The target is an RNA pyrophosphohydrolase from Burkholderiaceae. The site combines one face of a helix, where hydrophobic and charged side chains sit together, with neighboring strands and loops.

Target sequence: MAWIANNRKGTNSSGVKVSLHVDNESYICRLRKKVGRDLILSPSVAAVIHDHEGKLLLQEKSSGEAWSLPAGGIELGESPQEAIFREVMEETGYAIRIHGILGVFGGRRFRYTYPGGDHVEYVVTLFQCKIIGGSGIPSDSETKSTQYFGRHEMPELALPYPKDDLFRPF

Starting minibinder, 64 residues: MPKFRRSDGELLSVDEIFLAHRDKLKARGVDPSAASGDPEERRRHFRRLIRVLFRIFLAEREAE

The two are predicted to dock like this:
């Protein structure tokens, strides 16, 4: 029955079946109701957060076992900085300080097709962040969990961020 | 400076952060103590708290 579980996963640009979360109240979901399944650009943000040993914080989506950075779409009226502060707090229960921008990623390699056929191309601002508060209890999904991974323990991610940018020392 | 830690060095939870900044949040029109039983209203309220908290943090950093 592994194929039934894989039918709920989308497909990234490398053909890999992975899950990416979408908020049904999000701007992107509302846009989909107007434009259908066509390829759209999604302005997004993601956070790189390390523990004291330099391990990377990843989160597990409730519907799958795929690990991802804390990340999400920018909503109308948000700056990218506002968006990443909100996404990290909602998804991980942490408040963060933004230290800088590691890069802006996009293009054909950052495409994803949702299980229902919705095509997206992400434009992601990748932020270097440090935790300054929070107990690590997510607010909007009770089944999400977080874990720190060393560079050599990294699971495959849905989007192909360069590992050097994920483990850049301060 | 915003408060993020207890006196023993432990990080405040998100709810504790909201309460520690309650007066500043209320001055900007959002009360962290105003809970709703409706899950959608709680989610919208939580997002408002986060947005206003971030703007407090940003304003306080610029004043430094």
């Amino acid at each position: 029955m592994a194929w039934i579980a894989n039918n709920r996963k989308g497909t990234n640009s490398s053909g890999v079946k992975v899950s990416l979360h979408v908020d049904n109240e999000s701007y992107i979901c509302r846009l989909r109701k107007k434009v259908g399944r066509d390829l759209i650009l999604s302005p997004s943000v993601a956070a790189v957060i390390h523990d004291h040993e330099g391990k990377l914080l990843l989160q597990e989506k409730s519907s799958g076992e795929a690990w991802s950075l804390p990340a999400g779409g920018i909503e109308l009226g948000e700056s990218p900085q506002e968006a990443i502060f909100r996404e990290v707090m909602e998804e991980t229960g942490y408040a963060i300080r933004i230290h800088g921008i590691l890069g802006v990623f996009g293009g054909r390699r950052f495409r994803y097709t949702y299980p229902g056929g919705d095509h997206v191309e992400y434009v992601v601002t990748l932020f270097q962040c440090k935790i300054i508060g929070g107990s690590g209890i997510p607010s909007d999904s009770e089944t999400k969990s977080t874990q720190y991974f060393g560079r050599h323990e990294m699971p495959e991610l849905a989007l192909p961020y360069p590992k050097d940018d994920l483990f850049r020392p301060f | 400076m915003p408060k993020f830690r207890r006196s023993d060095g432990e990080l405040l939870s998100v709810d504790e952060i909201f309460l520690a900044h309650r007066d500043k949040l209320k001055a900007r029109g959002v009360d962290p103590s105003a809970a709703s039983g409706d899950p959608e209203e709680r989610r919208r309220h939580f997002r408002r708290l986060i947005r206003v908290l971030f703007r407090i943090f940003l304003a306080e950093r610029e004043a430094e």

All structures and effects on binding here are computer predictions, not measurements.

The binder's second helix lies against the target helix carrying Glu82, Phe85, Arg86 and Met89. Its N-terminal loop meets target Ile132 through Gly134, and its first helix reaches target Met89 and Gly133. Each variant is compared with the reference, meaning the best design so far, initially the starting sequence.

I17K changes a first-helix isoleucine that rests on target Gly133. The variant is predicted to bind worse and is dropped. No reliable bound structure emerges, but a charge is probably a poor substitute for a hydrophobic group lying against the target's backbone.

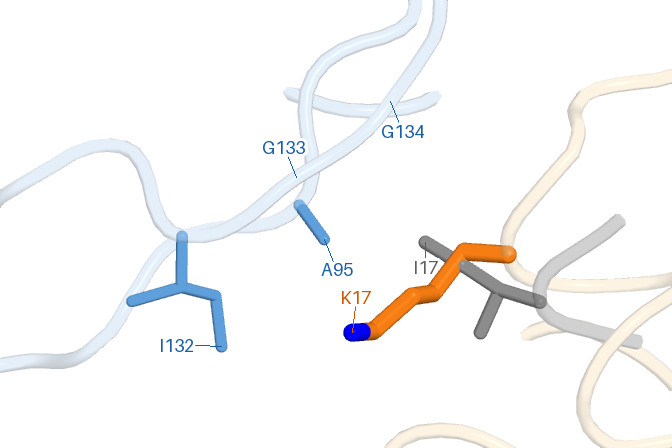
I17K near target Ala95, Ile132, Gly133 and Gly134, with the old side chain gray, the new one orange and target residues blue. Dashes in these pictures mark polar contacts in a single prediction; the text follows the consensus of the predictions, so the two can differ.

S13T adds a methyl group to a loop serine that grazes target Gly134 and Ser135. Predicted affinity is about the same, so serine stays. Threonine does settle against Ser135, apparently to little effect.

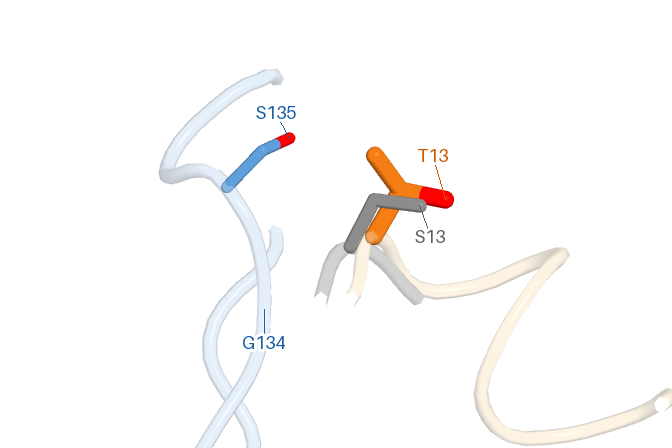
S13T beside target Gly134 and Ser135.

S13R+F54R changes that serine along with binder Phe54, which lies on target Gln81, Glu82 and Phe85 from the second helix. The result is a large predicted loss, and neither change is kept. The binder cannot be placed with confidence. A charge beside Phe85 may be costly, but the two effects cannot be separated.

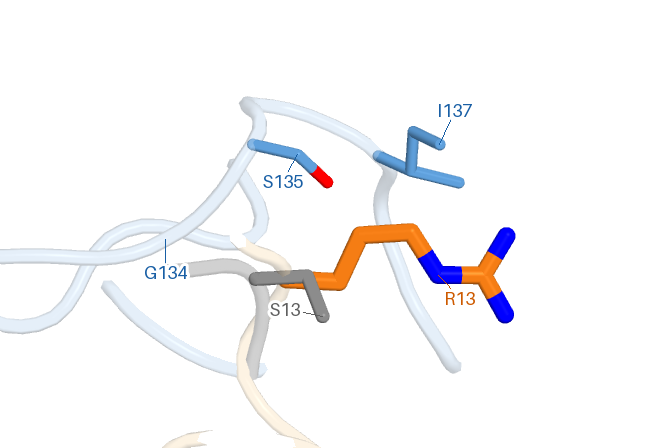
S13R near target Gly134, Ser135 and Ile137, with the variant laid onto the reference pose.

L11F replaces a loop leucine that touches target Gly133. Predicted affinity increases, and this variant becomes the reference. The ring keeps that contact and extends to target Ile131 and Ile132, while binder Arg61 comes to rest against target Arg97. Covering more hydrophobic strand surface plausibly helps in this background.

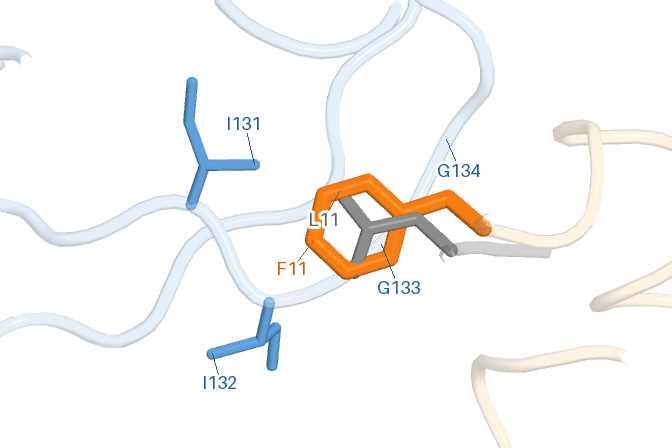
L11F with target Ile131, Ile132, Gly133 and Gly134.

F18V shrinks a first-helix residue that only brushes target Met89. It is inferior by the score and is set aside. Valine makes no lasting target contact, although new salt bridges link binder Arg47 and Arg51 to target Glu75 and Glu78, respectively. The contacts don't readily explain the loss; perhaps the ring supports the binder's own fold.

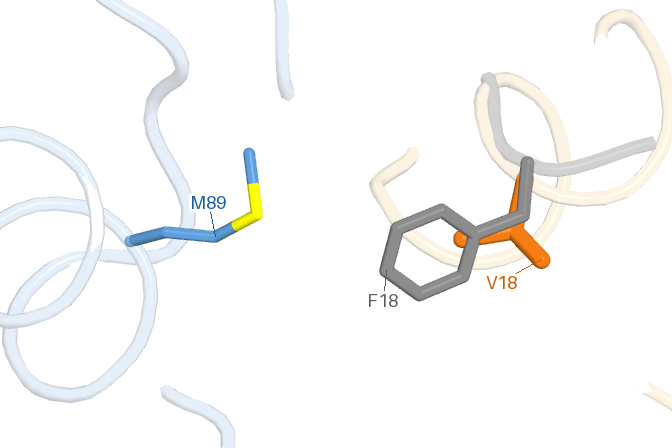
F18V near target Met89.

L12Y changes the loop residue whose backbone hydrogen-bonds to the backbone of target Gly134. Predicted affinity decreases sharply, so leucine stays. There is no dependable complex to inspect. Tyrosine has the same backbone groups, so its bulk may instead disturb the loop shape that presents them.

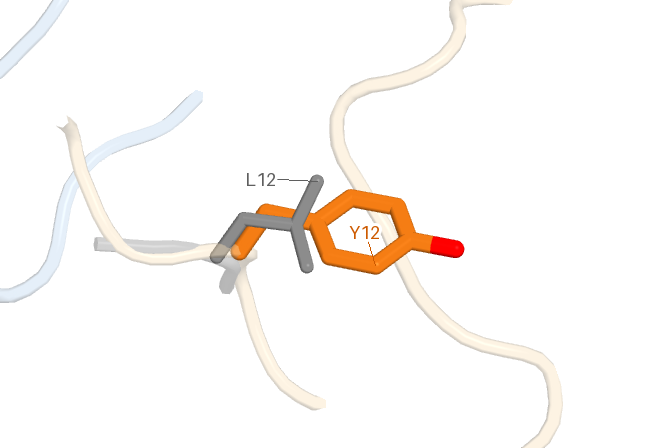
L12Y, with no target residue close enough to be drawn.

I17D puts aspartate in place of the first-helix isoleucine on target Gly133. This variant is predicted to bind far worse and is rejected. As with lysine, no convincing bound arrangement appears. With both charges disfavored, the likely requirement is a nonpolar side chain.

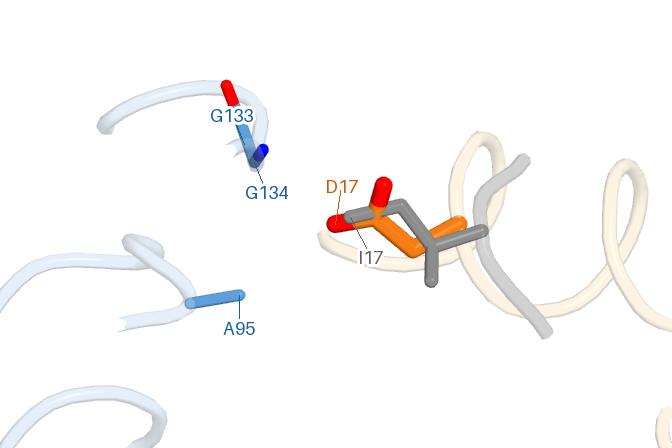
I17D near target Ala95, Gly133 and Gly134.

F46T+R51H alters two second-helix residues: Phe46 touches target Ser139, and Arg51 hydrogen-bonds to the backbone of target Gly77. The pair is level with the reference by the score and is not adopted. Thr46 has no steady partner, His51 touches and hydrogen-bonds to target Glu78, and binder Phe11 picks up target Gly134. Both changes could be neutral, or they could cancel.

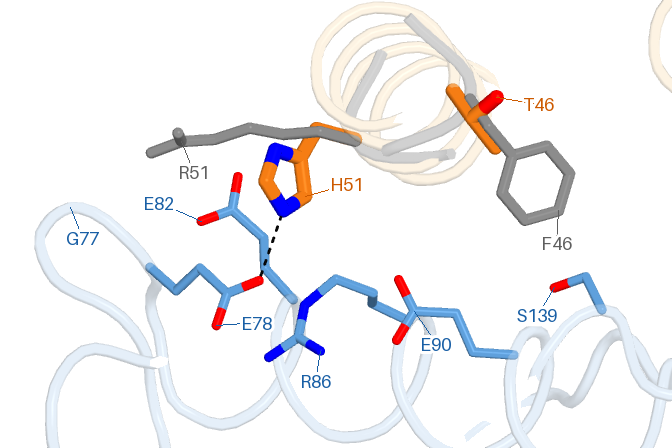
F46T+R51H with target Gly77, Glu78, Glu82, Arg86, Glu90 and Ser139.

F54L swaps the second-helix ring on target Gln81, Glu82 and Phe85 for a branched aliphatic group. A large predicted loss follows, and the reference stands. Without a trustworthy structure the cause is unclear, but hydrophobicity alone seems insufficient here.

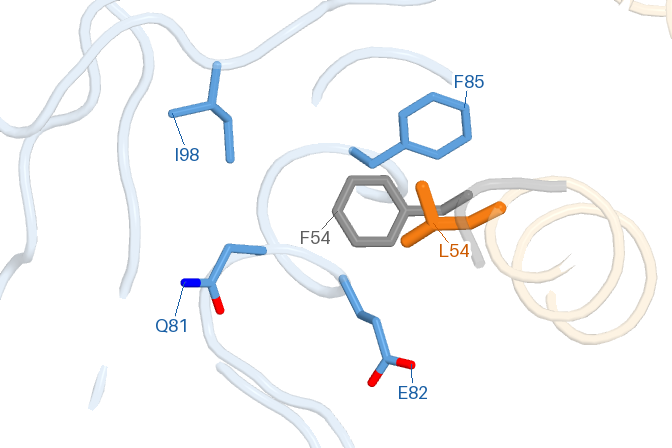
F54L with target Gln81, Glu82, Phe85 and Ile98.

I50R changes a second-helix isoleucine nestled against target Phe85, Arg86 and Met89. It is far inferior by the score and is discarded. No binding mode is predicted with confidence. Arginine would bring a charge into a largely hydrophobic contact, next to the positive Arg86, which probably accounts for the loss.

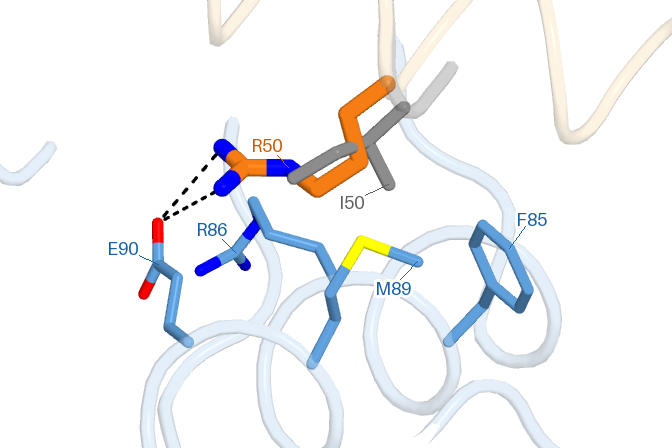
I50R with target Phe85, Arg86, Met89 and Glu90.

F46R puts arginine one helical turn earlier, where phenylalanine touches target Ser139. This gives a predicted gain and is carried forward. Arginine touches the same serine, so the contacts offer no clear explanation. A positive charge may suit the surroundings, which include target Glu90, though no salt bridge appears.

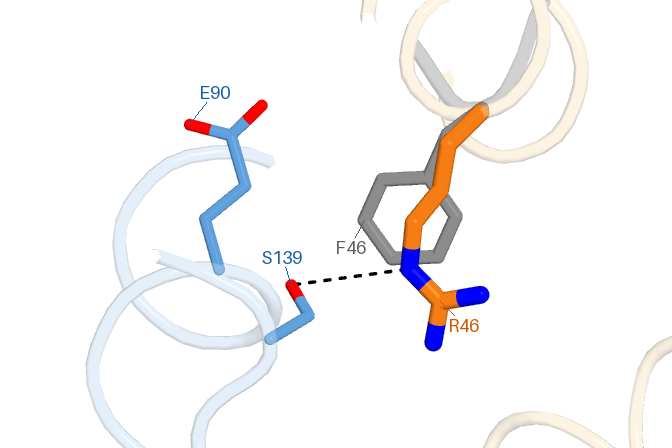
F46R near target Glu90 and Ser139.

F54A+F57A removes two second-helix rings. Binder Phe54 now contacts target Gln81, Glu82, Phe85 and Ile98, and binder Phe57 also leans on Phe85. The variant is predicted to bind better and becomes the reference.

Both alanines still touch target Phe85, and Ala54 retains target Glu82. Binder Arg51 gains a hydrogen bond to the backbone of target Leu76 and lies against target Arg86 despite their like charges. Meanwhile, binder Arg47 stops packing against Arg86, and binder Ile50 leaves Phe85. Removing both rings may let the helix reseat in a way that leucine at 54, with Phe57 still present, does not. Neither alanine can be credited alone.

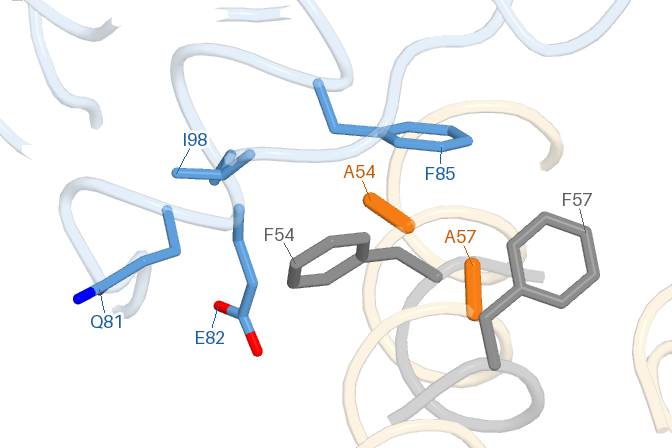
F54A+F57A with target Gln81, Glu82, Phe85 and Ile98.

F4S+A57Y changes a loop phenylalanine on target Ala95 and Ile132, plus the second-helix alanine on target Phe85. Predicted affinity decreases, and both changes are dropped. Ser4 hydrogen-bonds to the backbone of Ile132, Tyr57 touches Phe85 and Ile132, and binder Ile50 loses target Glu90. Lost hydrophobic cover at 4, renewed bulk at 57, or both could be responsible.

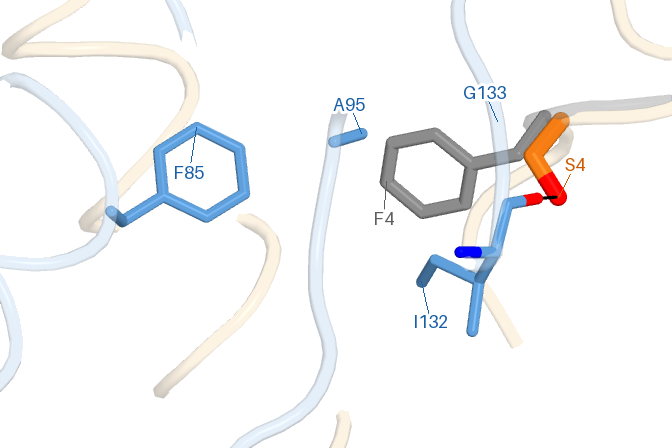
F4S with target Phe85, Ala95, Ile132 and Gly133.

R51M replaces the second-helix arginine that forms a salt bridge with target Glu78, hydrogen-bonds to the target's Leu76 backbone and lies against target Arg86. There is no clear predicted gain or loss, so arginine stays. Methionine keeps the packing with Glu78 and Arg86, while binder Arg61 loses a hydrogen bond to the backbone of target Ile98. Relief from charge repulsion may offset the missing polar bonds.

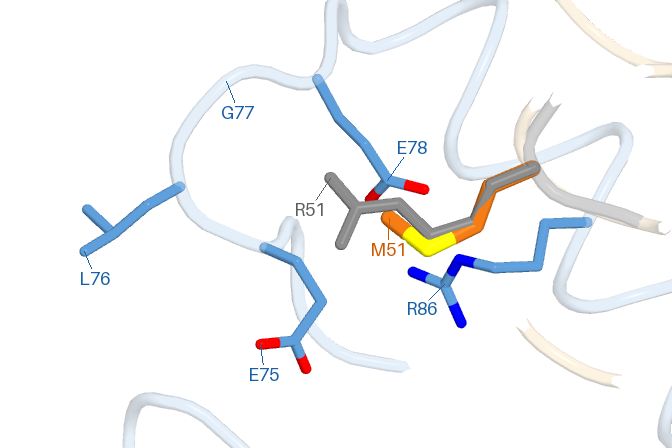
R51M with target Glu75, Leu76, Gly77, Glu78 and Arg86.

S13T returns in the current background, where the loop serine still only skims target Gly134 and Ser135. Predicted affinity is again essentially unchanged, and the reference stands. Threonine touches Ser135, and the bond from binder Arg61 to target Ile98 is absent. The extra methyl seems to matter little.

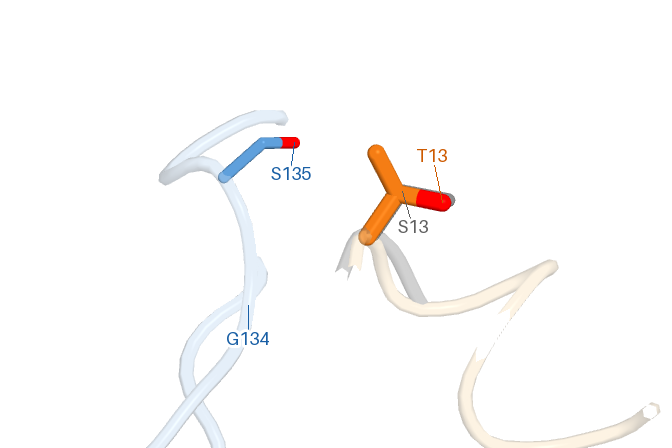
S13T next to target Gly134 and Ser135.

F11L restores the original loop leucine in place of the ring covering target Ile131, Ile132 and Gly133. It is predicted to bind about equally well, so phenylalanine remains. Leucine reaches only Gly133, but binder Ile17 regains contact with that glycine and binder Glu64 forms a salt bridge with target Arg97. These may compensate, suggesting that the ring's advantage depends on the rest of the interface.

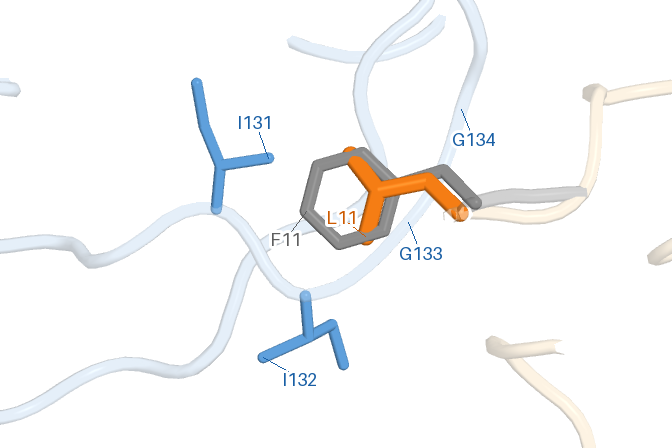
F11L with target Ile131, Ile132, Gly133 and Gly134.

R5N changes a loop arginine in marginal contact with target Ile132. The variant is comparable by the score and is not kept. Asparagine is just as peripheral, and binder Arg61 loses its bond to target Ile98. Position 5 probably contributes little to the interface.

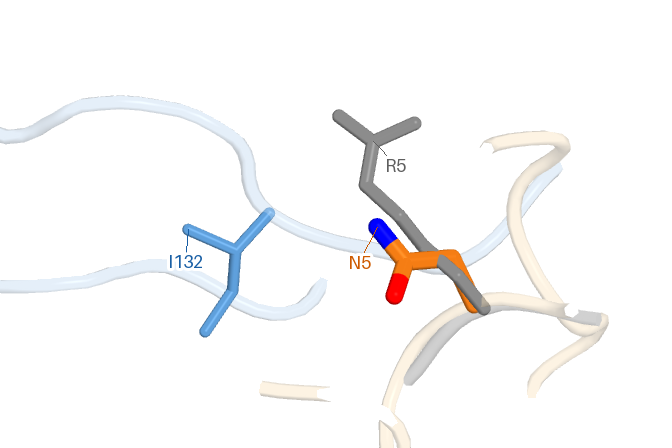
R5N near target Ile132.

L58V shortens a second-helix leucine lying on target Gln81 and Glu82. It is superior by the score and becomes the reference. Valine keeps both partners. Binder Arg47 moves away from the like-charged target Arg86 but loses its salt bridge to target Glu90, and binder Arg51 loses its bridge to target Glu78. A smaller residue may let the helix sit more comfortably, though these mixed shifts don't settle the reason.

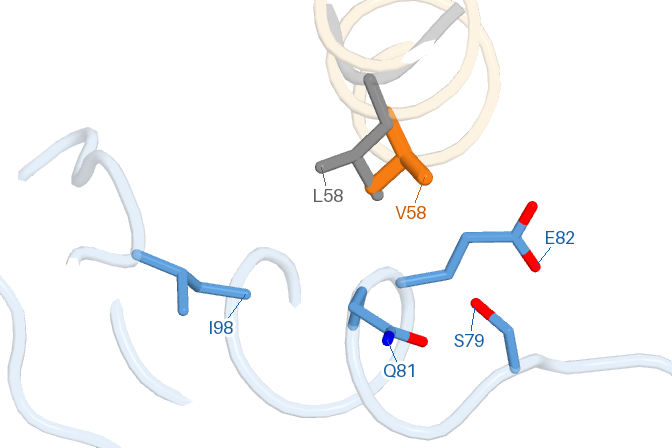
L58V with target Ser79, Gln81, Glu82 and Ile98.

The best design overall carries L11F+F46R+F54A+F57A+L58V and is predicted to bind far better than the start, with a confidently modelled interface.

Final sequence: MPKFRRSDGEFLSVDEIFLAHRDKLKARGVDPSAASGDPEERRRHRRRLIRVLARIAVAEREAE

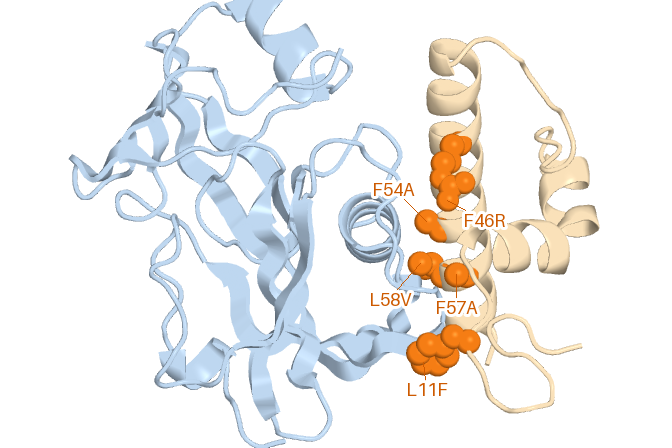
The whole final complex, with the target pale blue, the binder pale orange and side chains that differ from the start as orange spheres.

For this target, the predictions favor a compact nonpolar face on the binder's second helix. Binder Ile50 and Leu53 cover the region around target Phe85, Arg86 and Met89, followed by alanines at 54 and 57, taken as a pair, and valine at 58. Arginine is preferred to phenylalanine at 46. Binder Arg43 and Arg47 pair with the target's acidic Asp23 and Glu25 patch, although they, like Leu53, are never varied.

Along the target's Ile131 to Gly134 stretch, the favored design uses binder Phe4, a hydrophobic residue at 11 and the backbone hydrogen bond of Leu12, while binder Val14 covers target Met89 and Gly93. Binder Ile17 and Phe18 are worth keeping despite their sparse contacts, whereas positions 5, 13 and 51 tolerate asparagine, threonine and methionine, respectively. The predictions argue against a charge at 17, arginine at 50, tyrosine at 12, valine at 18, leucine at 54 alongside Phe57, and the combinations S13R+F54R and F4S+A57Y.